User: The target is a putative Se/S carrier protein-like domain-containing protein from Clostridiaceae: MKNMPEEESYYIAVFESKNHALQTYQHLEGLNLQQFQIIATPCKIKAGCSYSIRFDALEDLDVLIRETKRVHKKIASVYYVERTNRIRSFKKIKII

The starting binder is a nanobody: DVQLQASGGGSVQAGGSLRLSCVASQNISDFIAMGWYRQVPGSQRERVALILGDNIYYAGSVEGRFTISRDNAKNSIYLQMNNLKPEDSAVYYCRAGRSGSYWGQGTQVTVSS

The predicted pose of the binder on its target:
Amino acid sequence: MKNMPEEESYYIAVFESKNHALQTYQHLEGLNLQQFQIIATPCKIKAGCSYSIRFDALEDLDVLIRETKRVHKKIASVYYVERTNRIRSFKKIKII
Amino acid sequence: DVQLQASGGGSVQAGGSLRLSCVASQNISDFIAMGWYRQVPGSQRERVALILGDNIYYAGSVEGRFTISRDNAKNSIYLQMNNLKPEDSAVYYCRAGRSGSYWGQGTQVTVSS
Repeated sequence: MKNMPEEESYYIAVFESKNHALQTYQHLEGLNLQQFQIIATPCKIKAGCSYSIRFDALEDLDVLIRETKRVHKKIASVYYVERTNRIRSFKKIKII
Repeated sequence: DVQLQASGGGSVQAGGSLRLSCVASQNISDFIAMGWYRQVPGSQRERVALILGDNIYYAGSVEGRFTISRDNAKNSIYLQMNNLKPEDSAVYYCRAGRSGSYWGQGTQVTVSS
């Protein structure tokens, strides 16, 4: 159902800086962890030129946290994103 | 969907050069990640070169010999391969996208000693 245009849900991780996001993504890509996508940070979350990492399944958050720590970077926040009828909502989720 | 079409492979003697091209079906100016990968039968695909934002990364085995570039006006991504070695022989794939990754079809590079 992920290709249905009416509904879409996913997660995005916002990092402490643009450099943190890019260096973390380069690390994940080098490990062939293709479930993670580099995206431009949505303007509703942060204005300006920044990058975030998208993933579709909550269980991949643990992988992301682990690998981010391994490269000494920090996730600032994670959002659950849901789009219904062209309206996107962003819900910050607690990470531990 | 983005369609990517890779070309420019072929056969060359060691020490020679080839230039690979990857043409996208849409504008690439806002693509975040663009790269070249290669695969030898029986092995996993390995990253050769990656443009990520303003940064470029190369595999250690090709650094100094290969150059990745982009031409937004032609919706194209290139890999200039100089001083080719037999171990560079592989199927080469381009990968690119805005919020995801799409793969091109492979183009064969064969380097004979």

Where on the target is the site?

Model: It spans a helical stretch with Leu22, Tyr25, Gln26, Glu29 and Gly30, a loop with Asn32, Gln34 and Phe36, and strand residues Gln37 to Ala40, Tyr51 and Arg54. Numbering runs sequentially along each chain, with no antibody scheme. All structures and outcomes here come from computational prediction and assessment of the interface, not from measurement. The starting nanobody, our initial running best, cannot be placed reliably on the target, so its contacts are unknown.

User: What happens with Y57D, in the binder's CDR2?

Model: Tyr57 has no established target partner. With aspartate there, the candidate is predicted to bind more weakly, and its position stays uncertain. A broad aromatic side chain gives way to a short, charged one, but no contacts are available to explain the result.

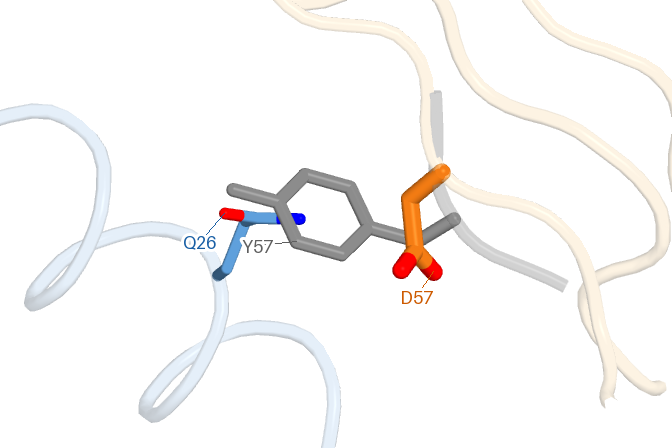
Y57D beside target Gln26, with the old side chain in gray, the new one in orange and target residues in blue. Only one of the repeated predictions is pictured each time, with dashes for its possible hydrogen bonds; only those that persist from model to model count as bonds in the text.

User: And Y57L, which puts a hydrophobic side chain at the same position?

Model: Leucine is computed to be unfavorable too. The binding mode is still unresolved, but the result suggests that hydrophobicity alone does not replace what tyrosine offers.

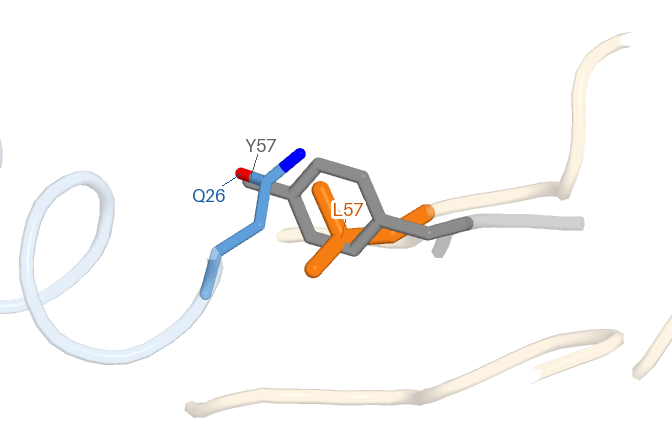
Y57L shown with target Gln26.

User: What about I32Y in CDR1 together with S101D in CDR3?

Model: Neither Ile32 nor Ser101 has known contacts in the starting binder. The predicted effect of the pair is negative, and no dependable complex emerges. One substitution adds bulk and the other charge, and their effects cannot be separated.

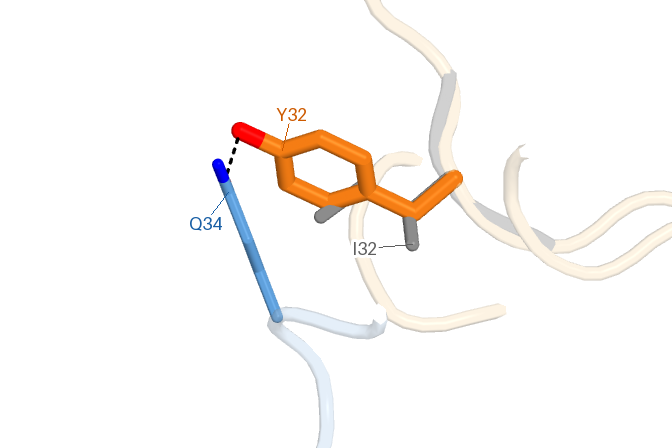
I32Y near target Gln34, with the old binder laid onto the new pose.

User: L50R brings a positive charge into CDR2. How does it fare?

Model: What Leu50 touches is undetermined at this stage. Arginine is predicted to diminish binding, and the nanobody remains unplaced. Burying a charge where a hydrophobic group sat can be costly, though that is only a possibility here.

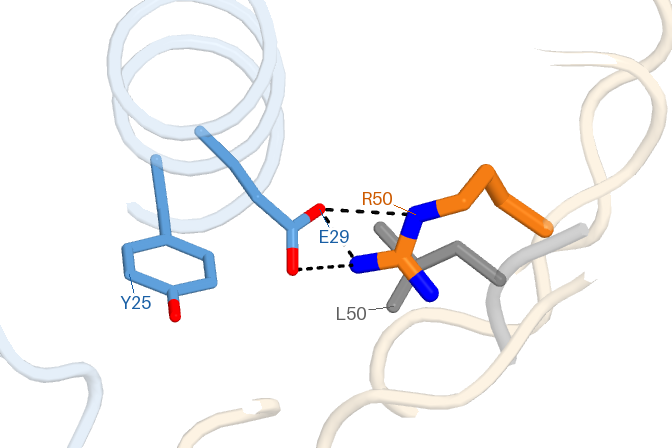
L50R with target Tyr25 and Glu29.

User: What does I32V do, trimming that unassigned CDR1 side chain by one carbon?

Model: This candidate is predicted to bind more weakly than the starting design. Valine keeps the branched, hydrophobic character, so the lost reach may matter, but the pose is too uncertain to show it.

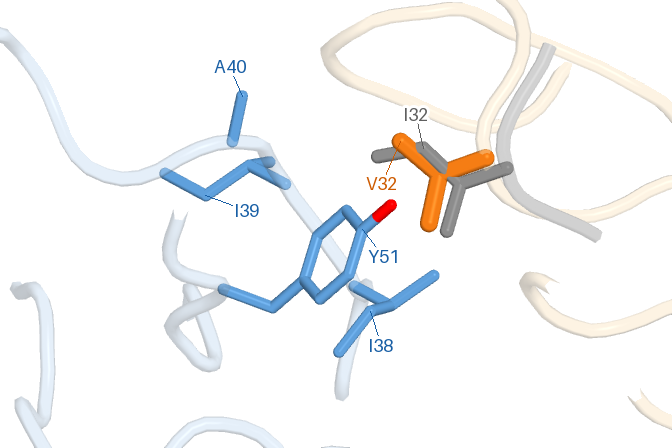
I32V alongside target Ile38, Ile39, Ala40 and Tyr51.

User: Back at the binder's Tyr57, what about Y57F, which removes only the hydroxyl?

Model: The predicted effect is negative, again without a trustworthy pose. Aspartate, leucine and phenylalanine all fall short of tyrosine, which hints that the ring and its hydroxyl are useful together.

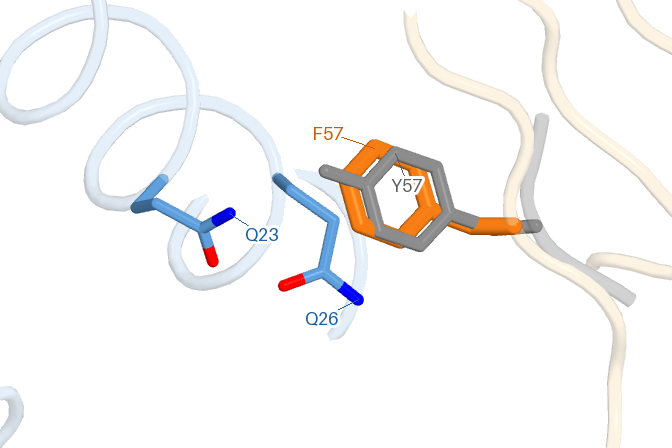
Y57F near target Gln23 and Gln26.

User: Suppose Y57F is combined with I32P, still in the starting binder?

Model: The combination is computed to be unfavorable, and the docking stays ambiguous. Proline restricts the backbone and removes an amide hydrogen, which could disturb CDR1. However, Y57F is already a predicted loss alone, so proline's share is unclear.

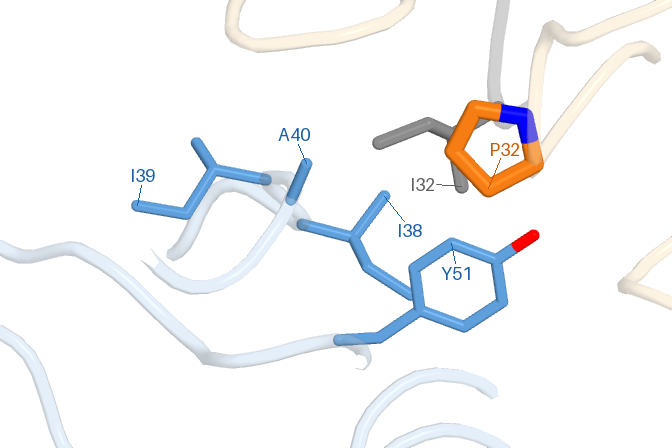
I32P with target Ile38, Ile39, Ala40 and Tyr51.

User: How about D54Q in CDR2 with R95Y in CDR3?

Model: Binder Asp54 and Arg95 also lack assigned partners so far. Replacing both is predicted to diminish binding. Opposite charges are removed at once, and with no reliable placement, neither substitution can be singled out.

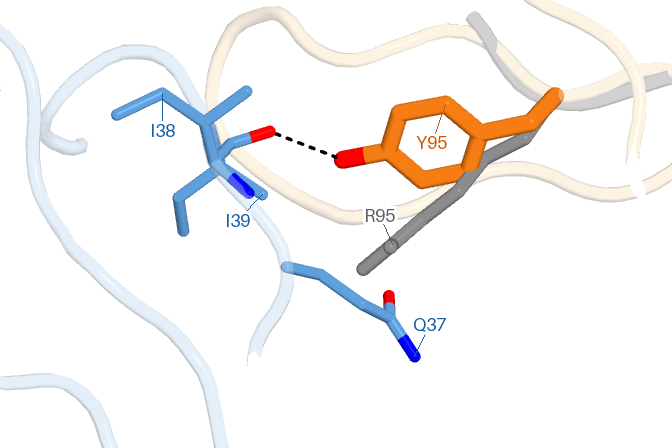
R95Y near target Gln37, Ile38 and Ile39, with the old binder laid onto the new pose.

User: What does G97N do in CDR3?

Model: Gly97 has no side chain and no known contact. With asparagine, the nanobody is predicted to bind more tightly, and it now adopts a well-defined position. Asn97 hydrogen bonds to the backbone of target Ile38 and rests against that residue. A short amide side chain suits the exposed backbone groups of a strand, so it plausibly anchors the loop. This candidate becomes the running best.

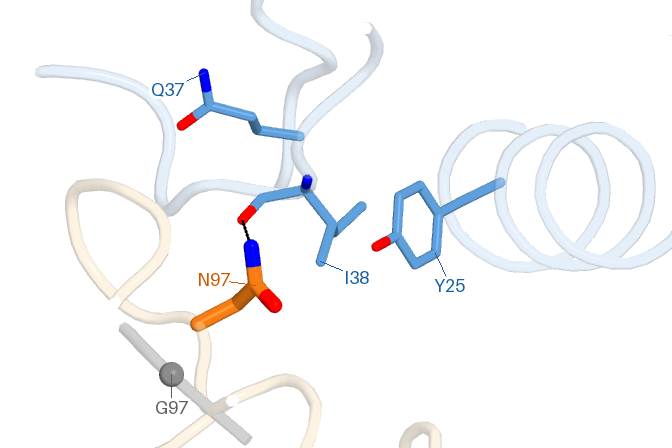
G97N with target Tyr25, Gln37 and Ile38.

User: Building on that, what about G100V with S101N, further along CDR3?

Model: Gly100 only grazes target Gln37 and Ile39, while Ser101 lies against Gln37 and hydrogen bonds to it through its own backbone. The predicted effect is negative, and the defined pose is lost. Both replacements are larger and may crowd the loop against the strand, although either could be responsible.

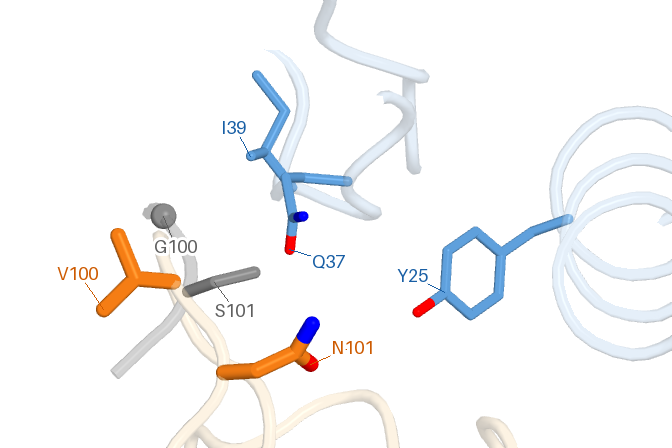
S101N and G100V beside target Tyr25, Gln37 and Ile39.

User: What is the outcome of I32K in CDR1?

Model: In the running best, Ile32 nestles against target Ile38, Ile39, Ala40 and Tyr51. Lysine is predicted to bind far more weakly, and the binder can no longer be placed with confidence. That patch is largely hydrophobic and probably offers little compensation for burying a charge. The earlier valine result suggests that isoleucine's particular fit matters as well.

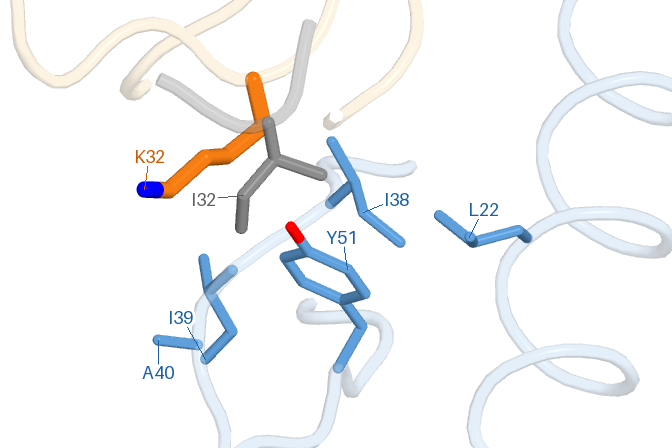
I32K with target Leu22, Ile38, Ile39, Ala40 and Tyr51.

User: And S99T, which adds a methyl group in CDR3?

Model: Ser99 makes only glancing contact with target Ile39 and Arg54. Threonine is predicted to boost binding, so it joins Asn97 in the running best. Its own contacts stay just as light, but elsewhere the binder's framework Arg45 gains a hydrogen bond to target Gln34. The branched side chain may steady the loop and adjust how the nanobody sits; the local contacts do not explain the gain.

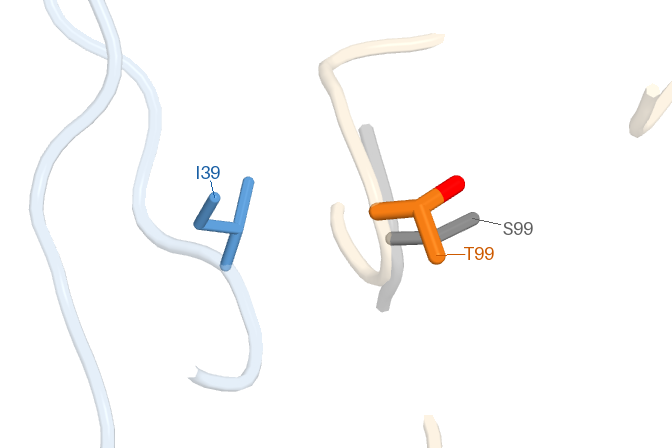
S99T next to target Ile39.

User: What happens when D54S in CDR2 is paired with G100A in CDR3?

Model: Binder Asp54 has no consistent contact with the target, and Gly100 brushes target Gln37, Ile39 and Arg54. The pair is computed to be favorable, and both substitutions are carried forward. Ser54 still has no steady partner, and Ala100 brushes the same residues. Alanine might reduce loop flexibility, or removing the aspartate's charge might help, but the contacts point to neither and the credit stays shared.

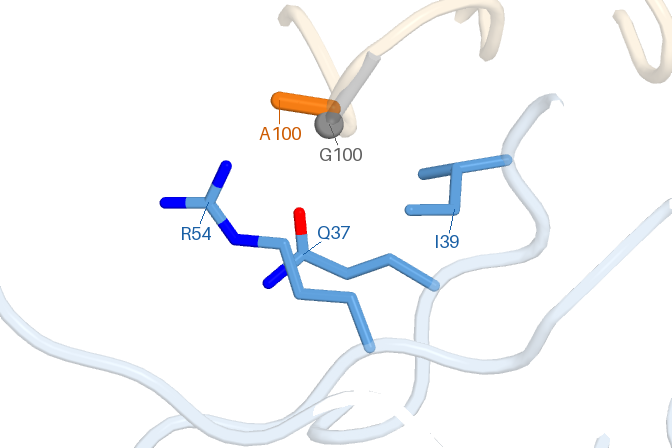
G100A with target Gln37, Ile39 and Arg54.

User: How does T99N with S101R compare with that running best?

Model: Thr99 skims target Ile39 and Arg54, and Ser101 has its backbone hydrogen bond and close contact with Gln37. The predicted effect is strongly negative.

Asn99 skims only Ile39. Arg101 keeps the Gln37 interactions and adds a hydrogen bond to the backbone of target Gln34, while binder Gln44 gains one to target Asn32. However, binder Tyr37 loses its packing against target Glu29 and Gln34, and binder Arg45 loses its backbone hydrogen bond to Asn32. The pair seems to shift the framework's seating, at a cost the new bonds do not repay.

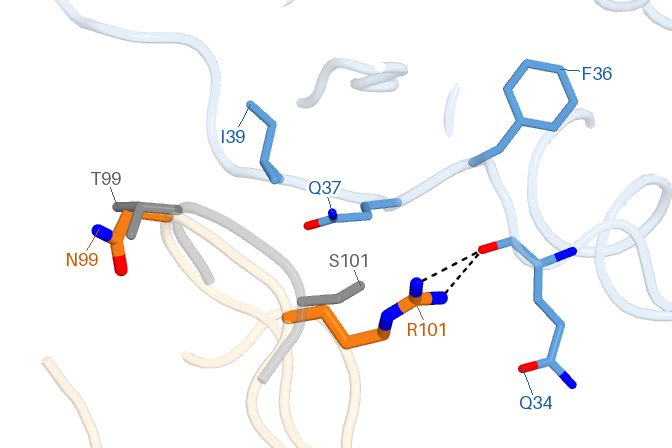
S101R and T99N with target Gln34, Phe36, Gln37 and Ile39.

User: What about S101D alone, at that same contact with target Gln37?

Model: Aspartate is predicted to diminish binding sharply. It still touches Gln37, but the backbone hydrogen bond disappears. Binder Arg95 also loses its bond to the backbone of target Gln34, and binder Asn97 its bond to the backbone of Ile38. Every candidate that replaces Ser101 is computed to be worse, though only this one isolates the position. A small, neutral residue probably lets CDR3 line up with the strand.

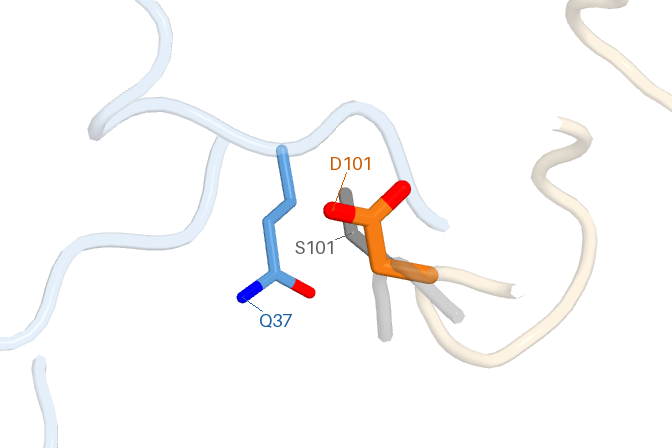
S101D beside target Gln37.

User: What does I28V do in CDR1?

Model: Ile28 has no persistent contact with the target. Predicted binding is essentially unchanged, and the running best keeps isoleucine. Val28 does not engage the target either, which likely explains why the same trim matters less here than at binder position 32.

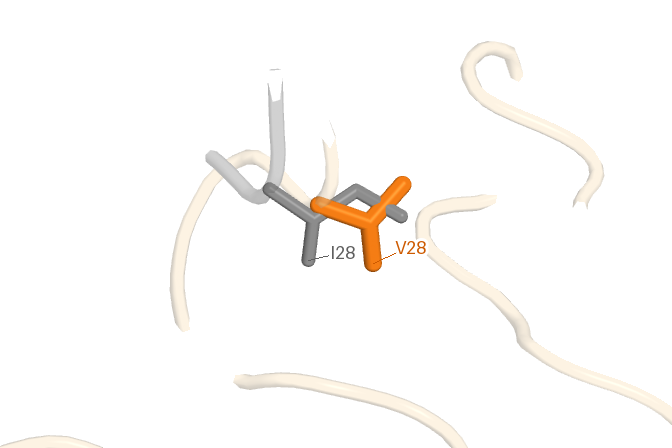
I28V, with no target residue close enough to be drawn.

User: And A100W in CDR3?

Model: Ala100 lightly touches target Gln37, Ile39 and Arg54. With tryptophan, the candidate is predicted to bind much more weakly. The ring settles against target Tyr10 and Arg54, and binder Leu52 picks up contact with target Ile38. Meanwhile, binder Arg45 loses its hydrogen bond to target Gln34, and binder Arg95 loses its bonds to the backbone of Gln34 and Phe36. The bulky ring probably levers the nanobody away from that loop. A preference for small residues here would also fit the earlier candidate containing valine.

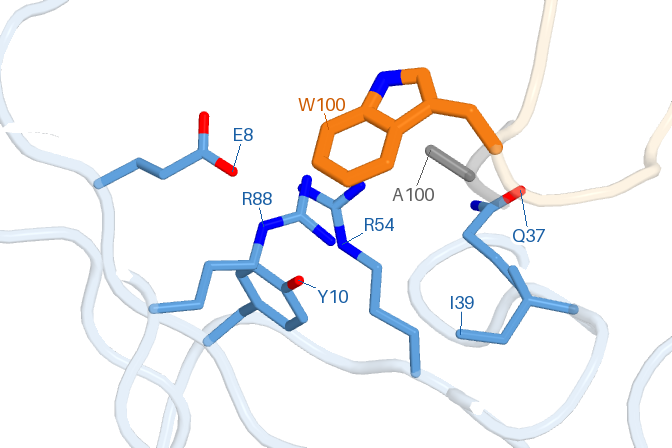
A100W with target Glu8, Tyr10, Gln37, Ile39, Arg54 and Arg88.

User: Which design is best overall?

Model: The one carrying D54S, G97N, S99T and G100A. It has a confidently modelled interface and is predicted to bind far more tightly than the start.

Its sequence is: DVQLQASGGGSVQAGGSLRLSCVASQNISDFIAMGWYRQVPGSQRERVALILGSNIYYAGSVEGRFTISRDNAKNSIYLQMNNLKPEDSAVYYCRANRTASYWGQGTQVTVSS

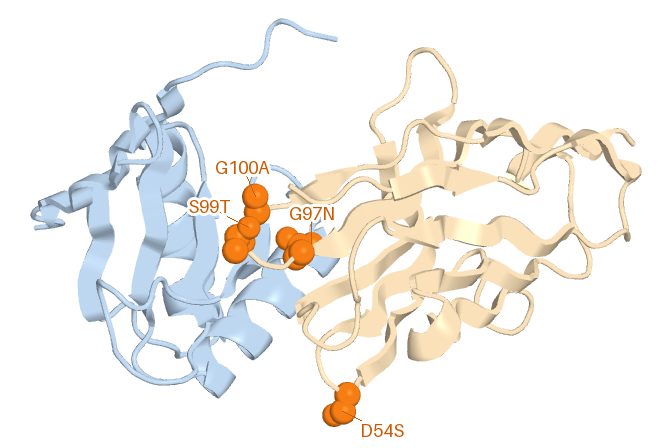
The whole final complex, with the target in pale blue, the binder in pale orange and the side chains that differ from the start as orange spheres.

User: So what does this target want from a binder?

Model: The predictions favor a CDR3 that follows the target strand from Gln37 to Ala40. Binder Asn97 supplies a short amide for the backbone of Ile38, Arg98 pairs backbone to backbone with Ala40, and a small, neutral Ser101 holds Gln37. Threonine is favored at binder position 99 and a small residue at 100. Beside them, binder Ile32 provides a branched hydrophobic side chain for target Ile38, Ile39, Ala40 and Tyr51.

Binder Arg95 links the target's helix and loop, with a salt bridge to Glu29 and hydrogen bonds to Tyr25 and the backbone of Gln34 and Phe36. In CDR2, Leu50 meets target Glu29, Leu52 covers Leu22, Tyr25 and Gln26, and Tyr57 lies against Gln26. The framework contributes too: Tyr37 hydrogen bonds to target Glu29, Arg45 to Asn32 and Gln34, and Arg47 to Asn32 through its backbone. Several of these positions are never varied alone, so their importance is inferred from the model.

The predictions argue against charge at binder positions 32 and 101, bulk at 100 and, more tentatively, replacing Leu50 or Tyr57. Above all, they disfavor adding contacts at the expense of the existing hydrogen bonds along the target's loop and strand.